Recognition of phosphoheptose isomerase by a helical minibinder

The target was a bacterial phosphoheptose isomerase, with this sequence: MQNKVIAFDLDDVLCYRTSNEGDIEKYKSCKPIKSMINILNKCKSKGYKIIIYTSRGMTVFKGNRDLIYDNLFDITTRQLREWGVNYDQLIMGKVHYDLLIDDKALNNLQIKSLSDVDIFLNDIKAQ

The starting design was a minibinder of 65 residues: NSNLSKEEKLALFRQIMQQMIQLQNDFLEEKADDGEMDAEDVELLKMAIEEQFEIQYHRFKRALQ

A model of the two together, with the target as the first chain:
Amino acid sequence: MQNKVIAFDLDDVLCYRTSNEGDIEKYKSCKPIKSMINILNKCKSKGYKIIIYTSRGMTVFKGNRDLIYDNLFDITTRQLREWGVNYDQLIMGKVHYDLLIDDKALNNLQIKSLSDVDIFLNDIKAQ
Amino acid sequence: NSNLSKEEKLALFRQIMQQMIQLQNDFLEEKADDGEMDAEDVELLKMAIEEQFEIQYHRFKRALQ
């Protein structure tokens, strides 16, 4: 069985905001991106470990991880449960960046099916 | 056009996006009917297209504020 780990971003990958109102309330406005959640759940069913890794709250709380967890962890886990996201771990406190250049990254817009994920993971092995 | 109210601009955007969604859905259904794409993949892609338009709608709405 696969022992590989896949990390998904949260905002703009598994959900999108419908409002910019309020520092916390804007996250409550989020709606699921069901197509990507479907792909995530297929990855989980195939045996991958699924981490959700998010910068949610980093700007609002100026990188204070305790405040991020105190204010956003319960809201976030409730949303993930409501949306039917089958993940193994939620990690908050991802650093902000404008661009990630990395050998183990896919842009979510490149992923149309589970096959795209599998192809990428095979390519990493050939490196 | 610049003379439209915020609500009129949003309604127009939704009208245009619905027409574009339908065109894309018709194309994808043809691919499924012809056997060129798996039906499950077509349904997932139709969902993804609609979601992308919803995301753009909300970006447009926020920009009008």
């Amino acid at each position: 069985m696969q022992n590989k780990v896949i990390a998904f971003d949260l905002d703009d990958v598994l959900c999108y905001r419908t409002s910019n109102e309020g520092d916390i309330e804007k996250y409550k406005s989020c709606k699921p991106i069901k197509s990507m959640i479907n792909i995530l759940n297929k990855c989980k069913s195939k045996g991958y470990k699924i981490i959700i890794y998010t910068s949610r709250g980093m700007t609002v709380f100026k990188g204070n991880r305790d405040l991020i967890y105190d204010n956003l962890f319960d809201i976030t886990t409730r949303q993930l449960r409501e949306w039917g996201v089958n993940y193994d771990q939620l990690i908050m406190g991802k650093v902000h960046y404008d661009l990630l250049i990395d050998d183990k990254a896919l842009n979510n817009l490149q992923i149309k099916s589970l096959s795209d994920v599998d192809i990428f993971l095979n390519d990493i092995k050939a490196q | 056009n610049s003379n439209l109210s915020k609500e009129e601009k949003l309604a127009l955007f939704r009208q245009i996006m619905q027409q574009m969604i339908q065109l894309q859905n018709d194309f994808l259904e043809e691919k499924a009917d012809d056997g060129e794409m798996d039906a499950e993949d077509v349904e997932l892609l139709k969902m993804a297209i609609e979601e992308q338009f919803e995301i753009q709608y909300h970006r447009f709405k926020r920009a009008l504020q």

All structures and binding effects described here were computed, and none was measured.

The site combined a helical surface of the target, including Lys34, Ser35, Asn38, Ile39 and Lys42, with loops carrying Ile33 and the stretch from Tyr16 to Asn20. The binder laid its second helix across both. Each mutant of the binder was compared with the baseline, the best design up to that point.

The first mutant combined Met47→Lys, Ile55→Tyr and His58→Phe. Met47 had rested on the target's Lys34 and Ser35, Ile55 on its Tyr16 and Ile33, and His58 on its Tyr16 and Thr18. For predicted binding, the combination was harmful. The mutant could not be placed reliably on the target. A new charge at 47 or crowding at 55 may have been responsible, but the effects could not be separated.

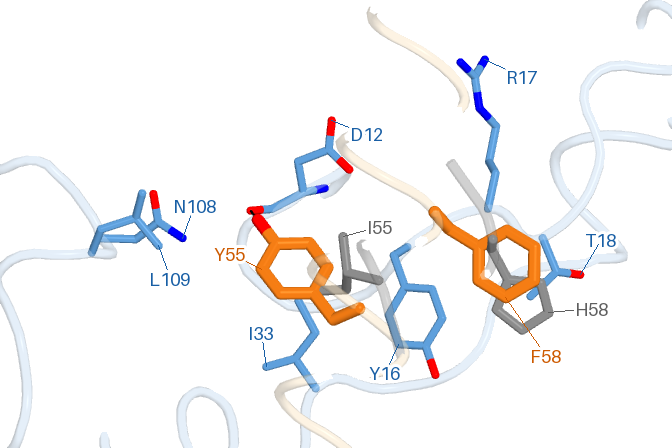
Ile55→Tyr and His58→Phe, with old side chains in gray, new ones in orange, and target residues including Tyr16, Thr18 and Ile33 in blue. Here and below, any dashes link polar atoms that lie close in one sampled model; the description keeps to bonds found in a majority of the models.

Glu51→Val replaced a residue that lay against the target's Ile33, Lys34 and Ser35, hydrogen bonding to the backbone of the latter two and to the Ser35 hydroxyl. In modelled binding, the mutant was inferior to the baseline. No dependable complex emerged. The carboxylate probably capped exposed amide groups at the start of a target helix, which valine's hydrocarbon side chain could not do.

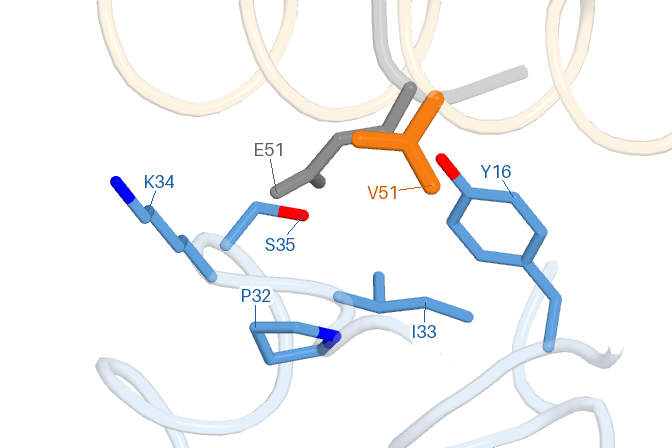
Glu51→Val beside target Ile33, Lys34 and Ser35.

Leu44→Tyr enlarged a side chain nestled among the target's Ser35, Asn38 and Ile39. The prediction placed it below the baseline. Its position on the target was uncertain, and the long, rigid phenol may have fitted poorly on a patch that accommodated leucine.

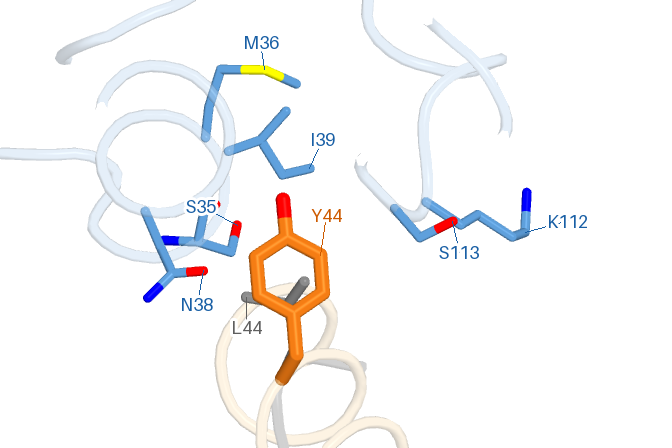
Leu44→Tyr, overlaid on the earlier design's pose, near target Ser35, Asn38 and Ile39.

Glu40→Asp, Leu44→Gln and Glu54→Lys were made together. Glu40 had formed a salt bridge with target Lys42, Leu44 had sat against the target helix, and Glu54 had only grazed target Tyr16. Computed binding was lower, with no well-defined arrangement of the two chains. Putting a polar amide next to target Ile39 was a plausible cause, although either of the other mutations could have contributed.

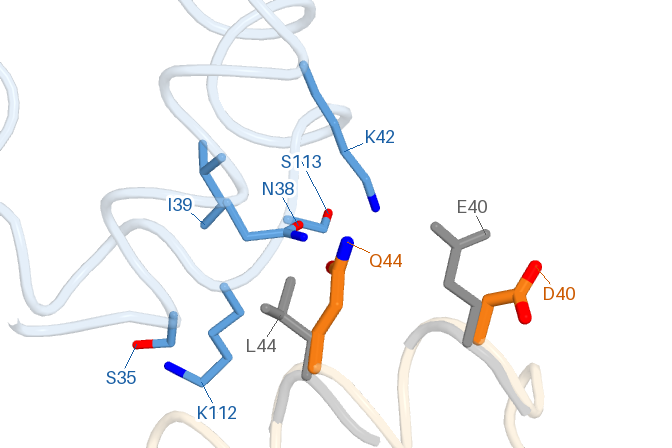
Leu44→Gln and Glu40→Asp, overlaid on the earlier design's pose, near target Asn38, Ile39 and Lys42.

Glu51→Pro returned to the residue that hydrogen bonded to target Lys34 and Ser35. Against the baseline, this mutant was expected to be the weaker binder. It had no trustworthy docked structure. Like valine, proline offered no side-chain acceptor for those bonds, and it may also have distorted the binder's helix.

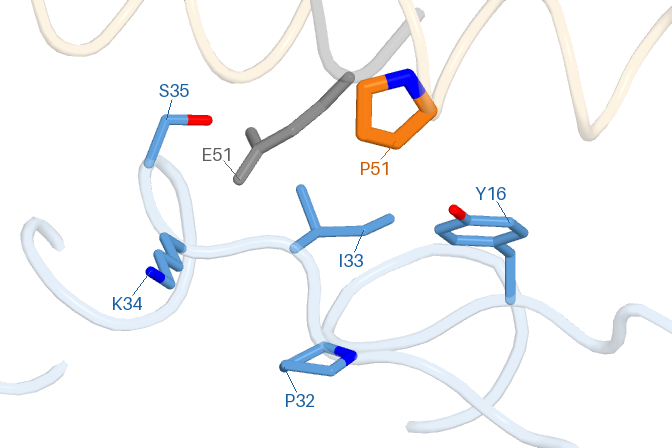
Glu51→Pro beside target Ile33, Lys34 and Ser35.

Arg62→His altered a residue that touched target Ser19 and Asn20 and hydrogen bonded to the backbone of target Arg17, close to that arginine's positive charge. For predicted binding, the mutation was inconsequential, and it was not kept. Histidine leaned on target Asn20 and hydrogen bonded to it. That bond, with relief from charge repulsion, perhaps offset the contacts given up.

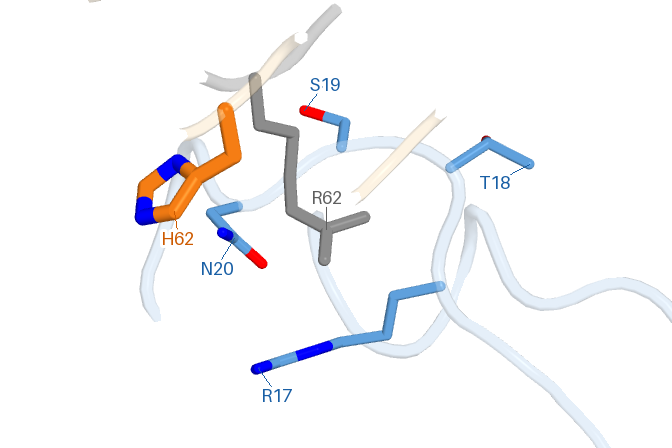
Arg62→His with target Arg17, Thr18, Ser19 and Asn20.

His58→Tyr exchanged the ring lying against target Tyr16 and Thr18. In modelled binding, the mutant was on par with the baseline, which stayed unchanged. Tyrosine met the same residues, while binder Leu44 lost touch with target Ile39. Either ring seemed able to cover this part of the loop.

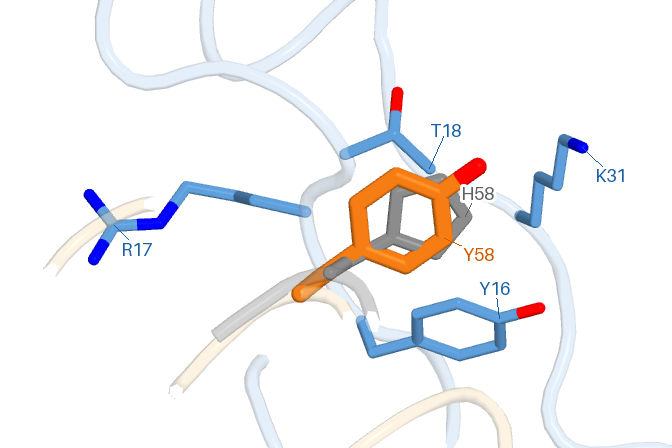
His58→Tyr with target Tyr16, Arg17, Thr18 and Lys31.

Met47→Ser shortened the side chain that stretched over target Lys34 and Ser35. The calculation put it below the baseline and gave no reliable binding geometry. Methionine probably supplied a flexible nonpolar cover for the hydrocarbon part of Lys34, a role suiting neither a small, polar serine nor the charged lysine tried earlier.

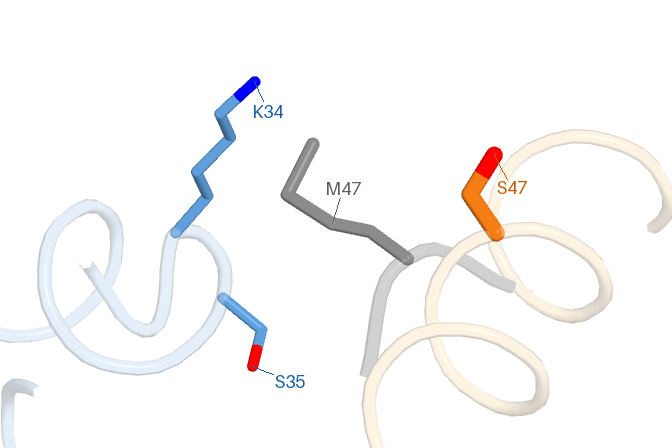
Met47→Ser beside target Lys34 and Ser35.

Phe60→Leu changed a residue of the second helix that had no persistent contact with the target. Predicted binding was higher, and the mutant became the baseline. Leucine also stayed off the interface, although binder Leu45 now reached target Lys112. A small adjustment in the binder's own packing was possible, but the contacts gave no direct explanation.

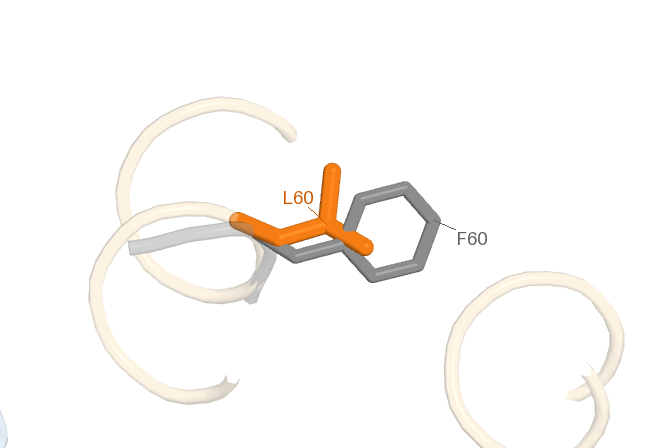
Phe60→Leu, with no target residue near enough to be drawn.

Glu51→Asp removed one methylene from a side chain that, in this baseline, touched target Ile33 and hydrogen bonded to target Lys34 and Ser35. The mutant was predicted to be much the stronger binder and was carried forward. Aspartate preserved the bonds to the backbone and the serine hydroxyl, and lay against Lys34 as well as Ile33. Binder Glu40, Leu44 and Met47 gained packing against target Lys42, Ser113 and Asn38, respectively. Binder Leu45 left target Lys112, and binder Arg62 lost its bond to the target's Arg17 backbone.

Taken with valine and proline, this suggested that position 51 needed a hydrogen-bond acceptor and that its reach mattered. The shorter carboxylate had less flexibility to lose on binding and may have seated the helix more snugly.

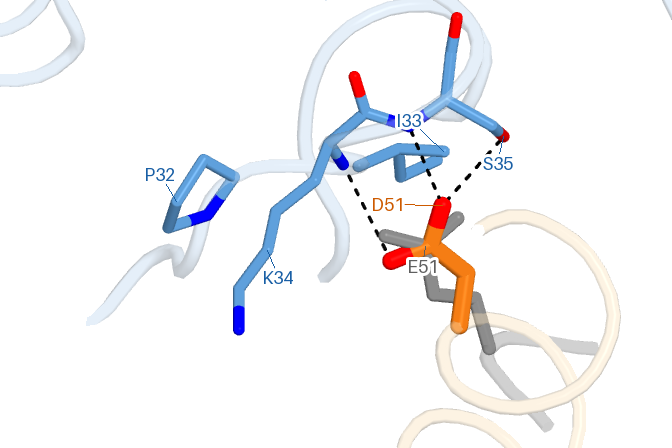
Glu51→Asp with target Pro32, Ile33, Lys34 and Ser35.

The next mutant combined Lys6→Pro, Met17→Ala and His58→Tyr. The first two positions, in the binder's first helix, had no lasting target contact, while His58 lay on target Tyr16 and Thr18. For computed binding, the set was beneficial, and all three mutations entered the baseline. Tyr58 kept those neighbors and also reached target Lys31, forming a hydrogen bond. Pro6 and Ala17 remained off the interface, and binder Met47 lost contact with target Asn38. The new bond may have helped, but tyrosine alone had been neutral in an earlier baseline, so no single mutation could be credited.

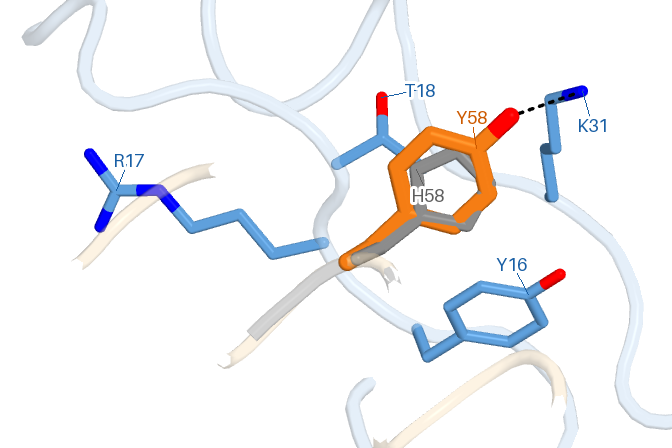
His58→Tyr beside target Tyr16, Arg17, Thr18 and Lys31.

Arg62→Glu reversed the charge of a residue that by now ran along the target loop from Arg17 to Asn20, hydrogen bonding to the Ser19 backbone and to Asn20. In predicted binding, the mutant was far inferior to the baseline. Glutamate merely brushed Ser19 and Asn20. Binder Gln65 lost its hydrogen bond to target Asn20, and binder Met47 traded target Lys34 for Asn38. Although an acid might have seemed a good partner for target Arg17, the loop apparently favored a side chain able to lie along it and donate hydrogen bonds.

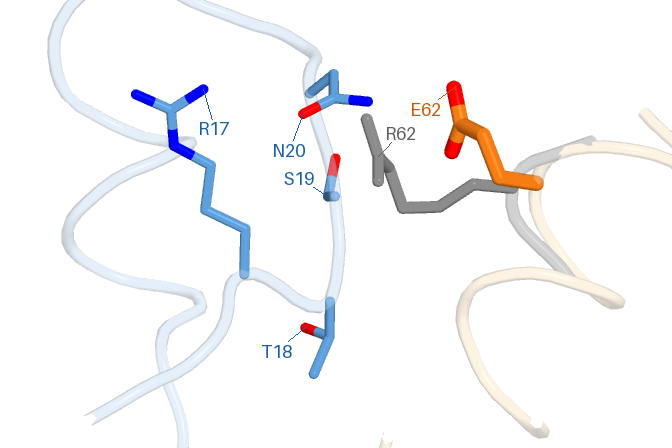
Arg62→Glu with target Arg17, Thr18, Ser19 and Asn20.

Asp26→Ala removed a charge from the first helix, at a position with no regular partner on the target. The prediction placed it level with the baseline, and it was not adopted. Alanine found no partner either, as seemed natural away from the binding face.

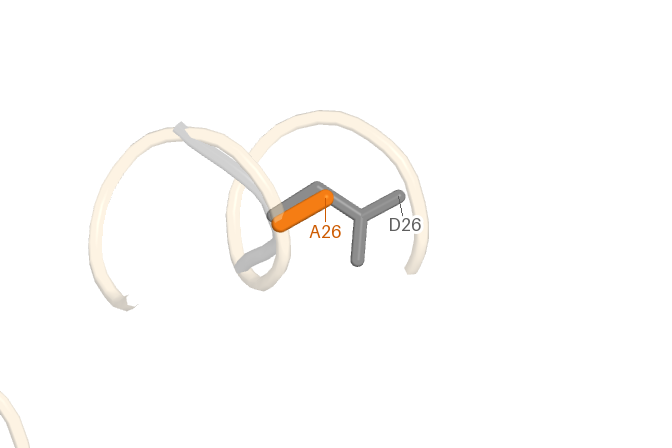
Asp26→Ala, with no target residue close enough to appear.

Arg62→Val put a short, branched side chain in place of the arginine spanning target Arg17 to Asn20. Modelled binding was lower. Valine only skimmed target Thr18, Ser19 and Asn20, and the bond from binder Gln65 to Asn20 again disappeared. Like glutamate, valine lacked a side-chain donor, which the tolerated histidine had possessed. Its smaller penalty may have reflected the absence of an unpaired negative charge.

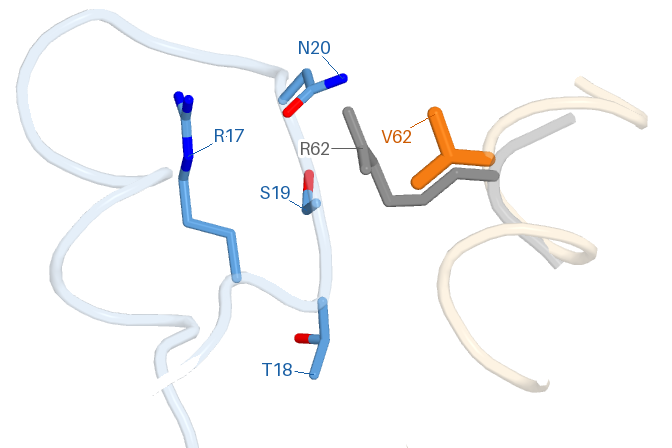
Arg62→Val with target Arg17, Thr18, Ser19 and Asn20.

Gln18→Ala, Gln24→Lys and Leu28→Ile changed first-helix residues, none in sustained contact with the target. The mutant was expected to bind about as well as the baseline, which was retained. The replacements likewise stayed clear of the target and presumably left the binding helix undisturbed.

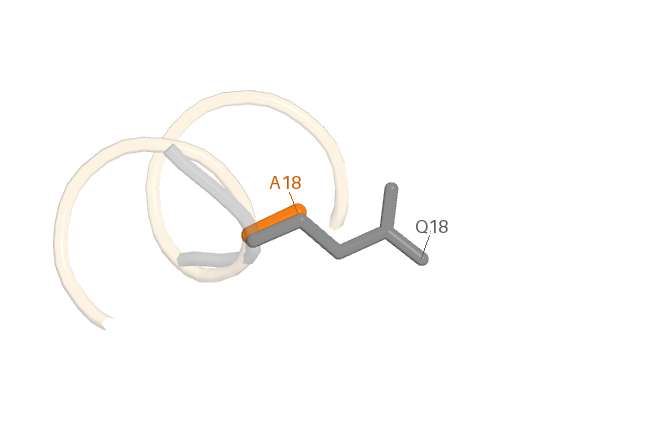
Gln18→Ala, with no target residue within drawing range.

Glu40→Asp, now alone, shortened the acid that lay against target Lys42 in a salt bridge. For predicted binding, it made little difference and was not kept. Aspartate scarcely reached Lys42, binder Tyr58 lost its hydrogen bond to target Lys31, and binder Met47 regained target Asn38. Either the lost polar interactions were worth little, as is common where water competes for them, or the added packing compensated.

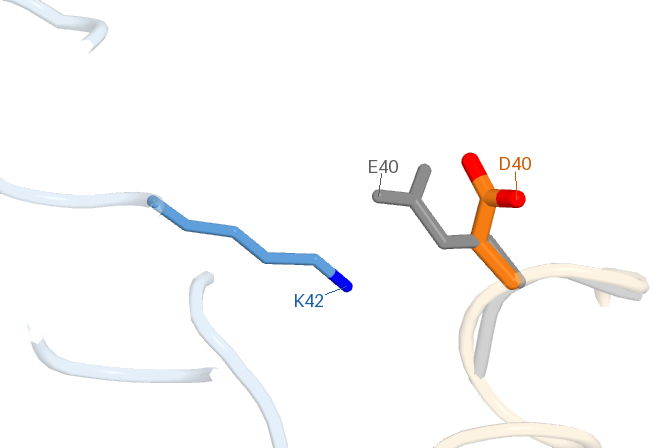
Glu40→Asp beside target Lys42.

The best design carried Lys6→Pro, Met17→Ala, Glu51→Asp, His58→Tyr and Phe60→Leu. It was predicted to bind far better than the starting design, through a confidently modelled interface.

Its sequence was: NSNLSPEEKLALFRQIAQQMIQLQNDFLEEKADDGEMDAEDVELLKMAIEDQFEIQYYRLKRALQ

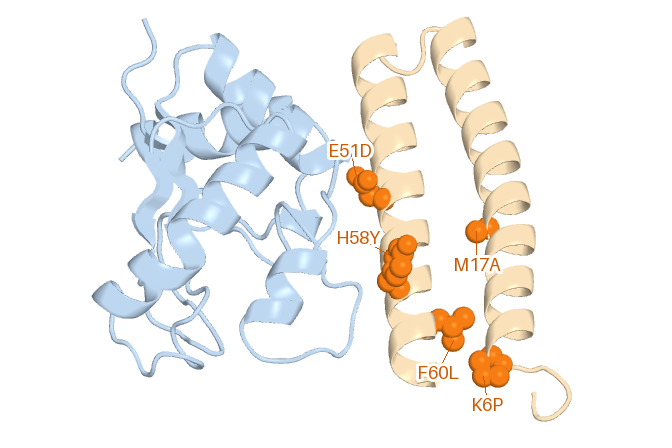
The final complex, with the target in pale blue, the binder in pale orange, and side chains that differ from the start as orange spheres.

The predictions favored a binder that presented one helical face to this target, centered on a short carboxylate at position 51. Aspartate there, hydrogen bonded to target Lys34 and Ser35, gave the one large gain. Around it, the preferred designs held nonpolar side chains of moderate size: Leu44 against the target helix, Met47 over target Lys34 and Ser35, and Ile55, never varied alone, against target Tyr16 and Ile33. Position 58 accepted histidine or tyrosine over target Tyr16 and Thr18. Position 62 appeared to need a hydrogen-bond donor for the target loop around Asn20, with arginine retained and histidine comparable in the starting design. Leucine at 60 was favored without contacting the target, whereas the salt bridge from Glu40 appeared dispensable and the first helix tolerated the changes tried.

The predictions argued against valine or proline at 51, a bulky aromatic at 44, a small polar residue at 47, and valine or, above all, glutamate at 62, despite the target's positive charge nearby.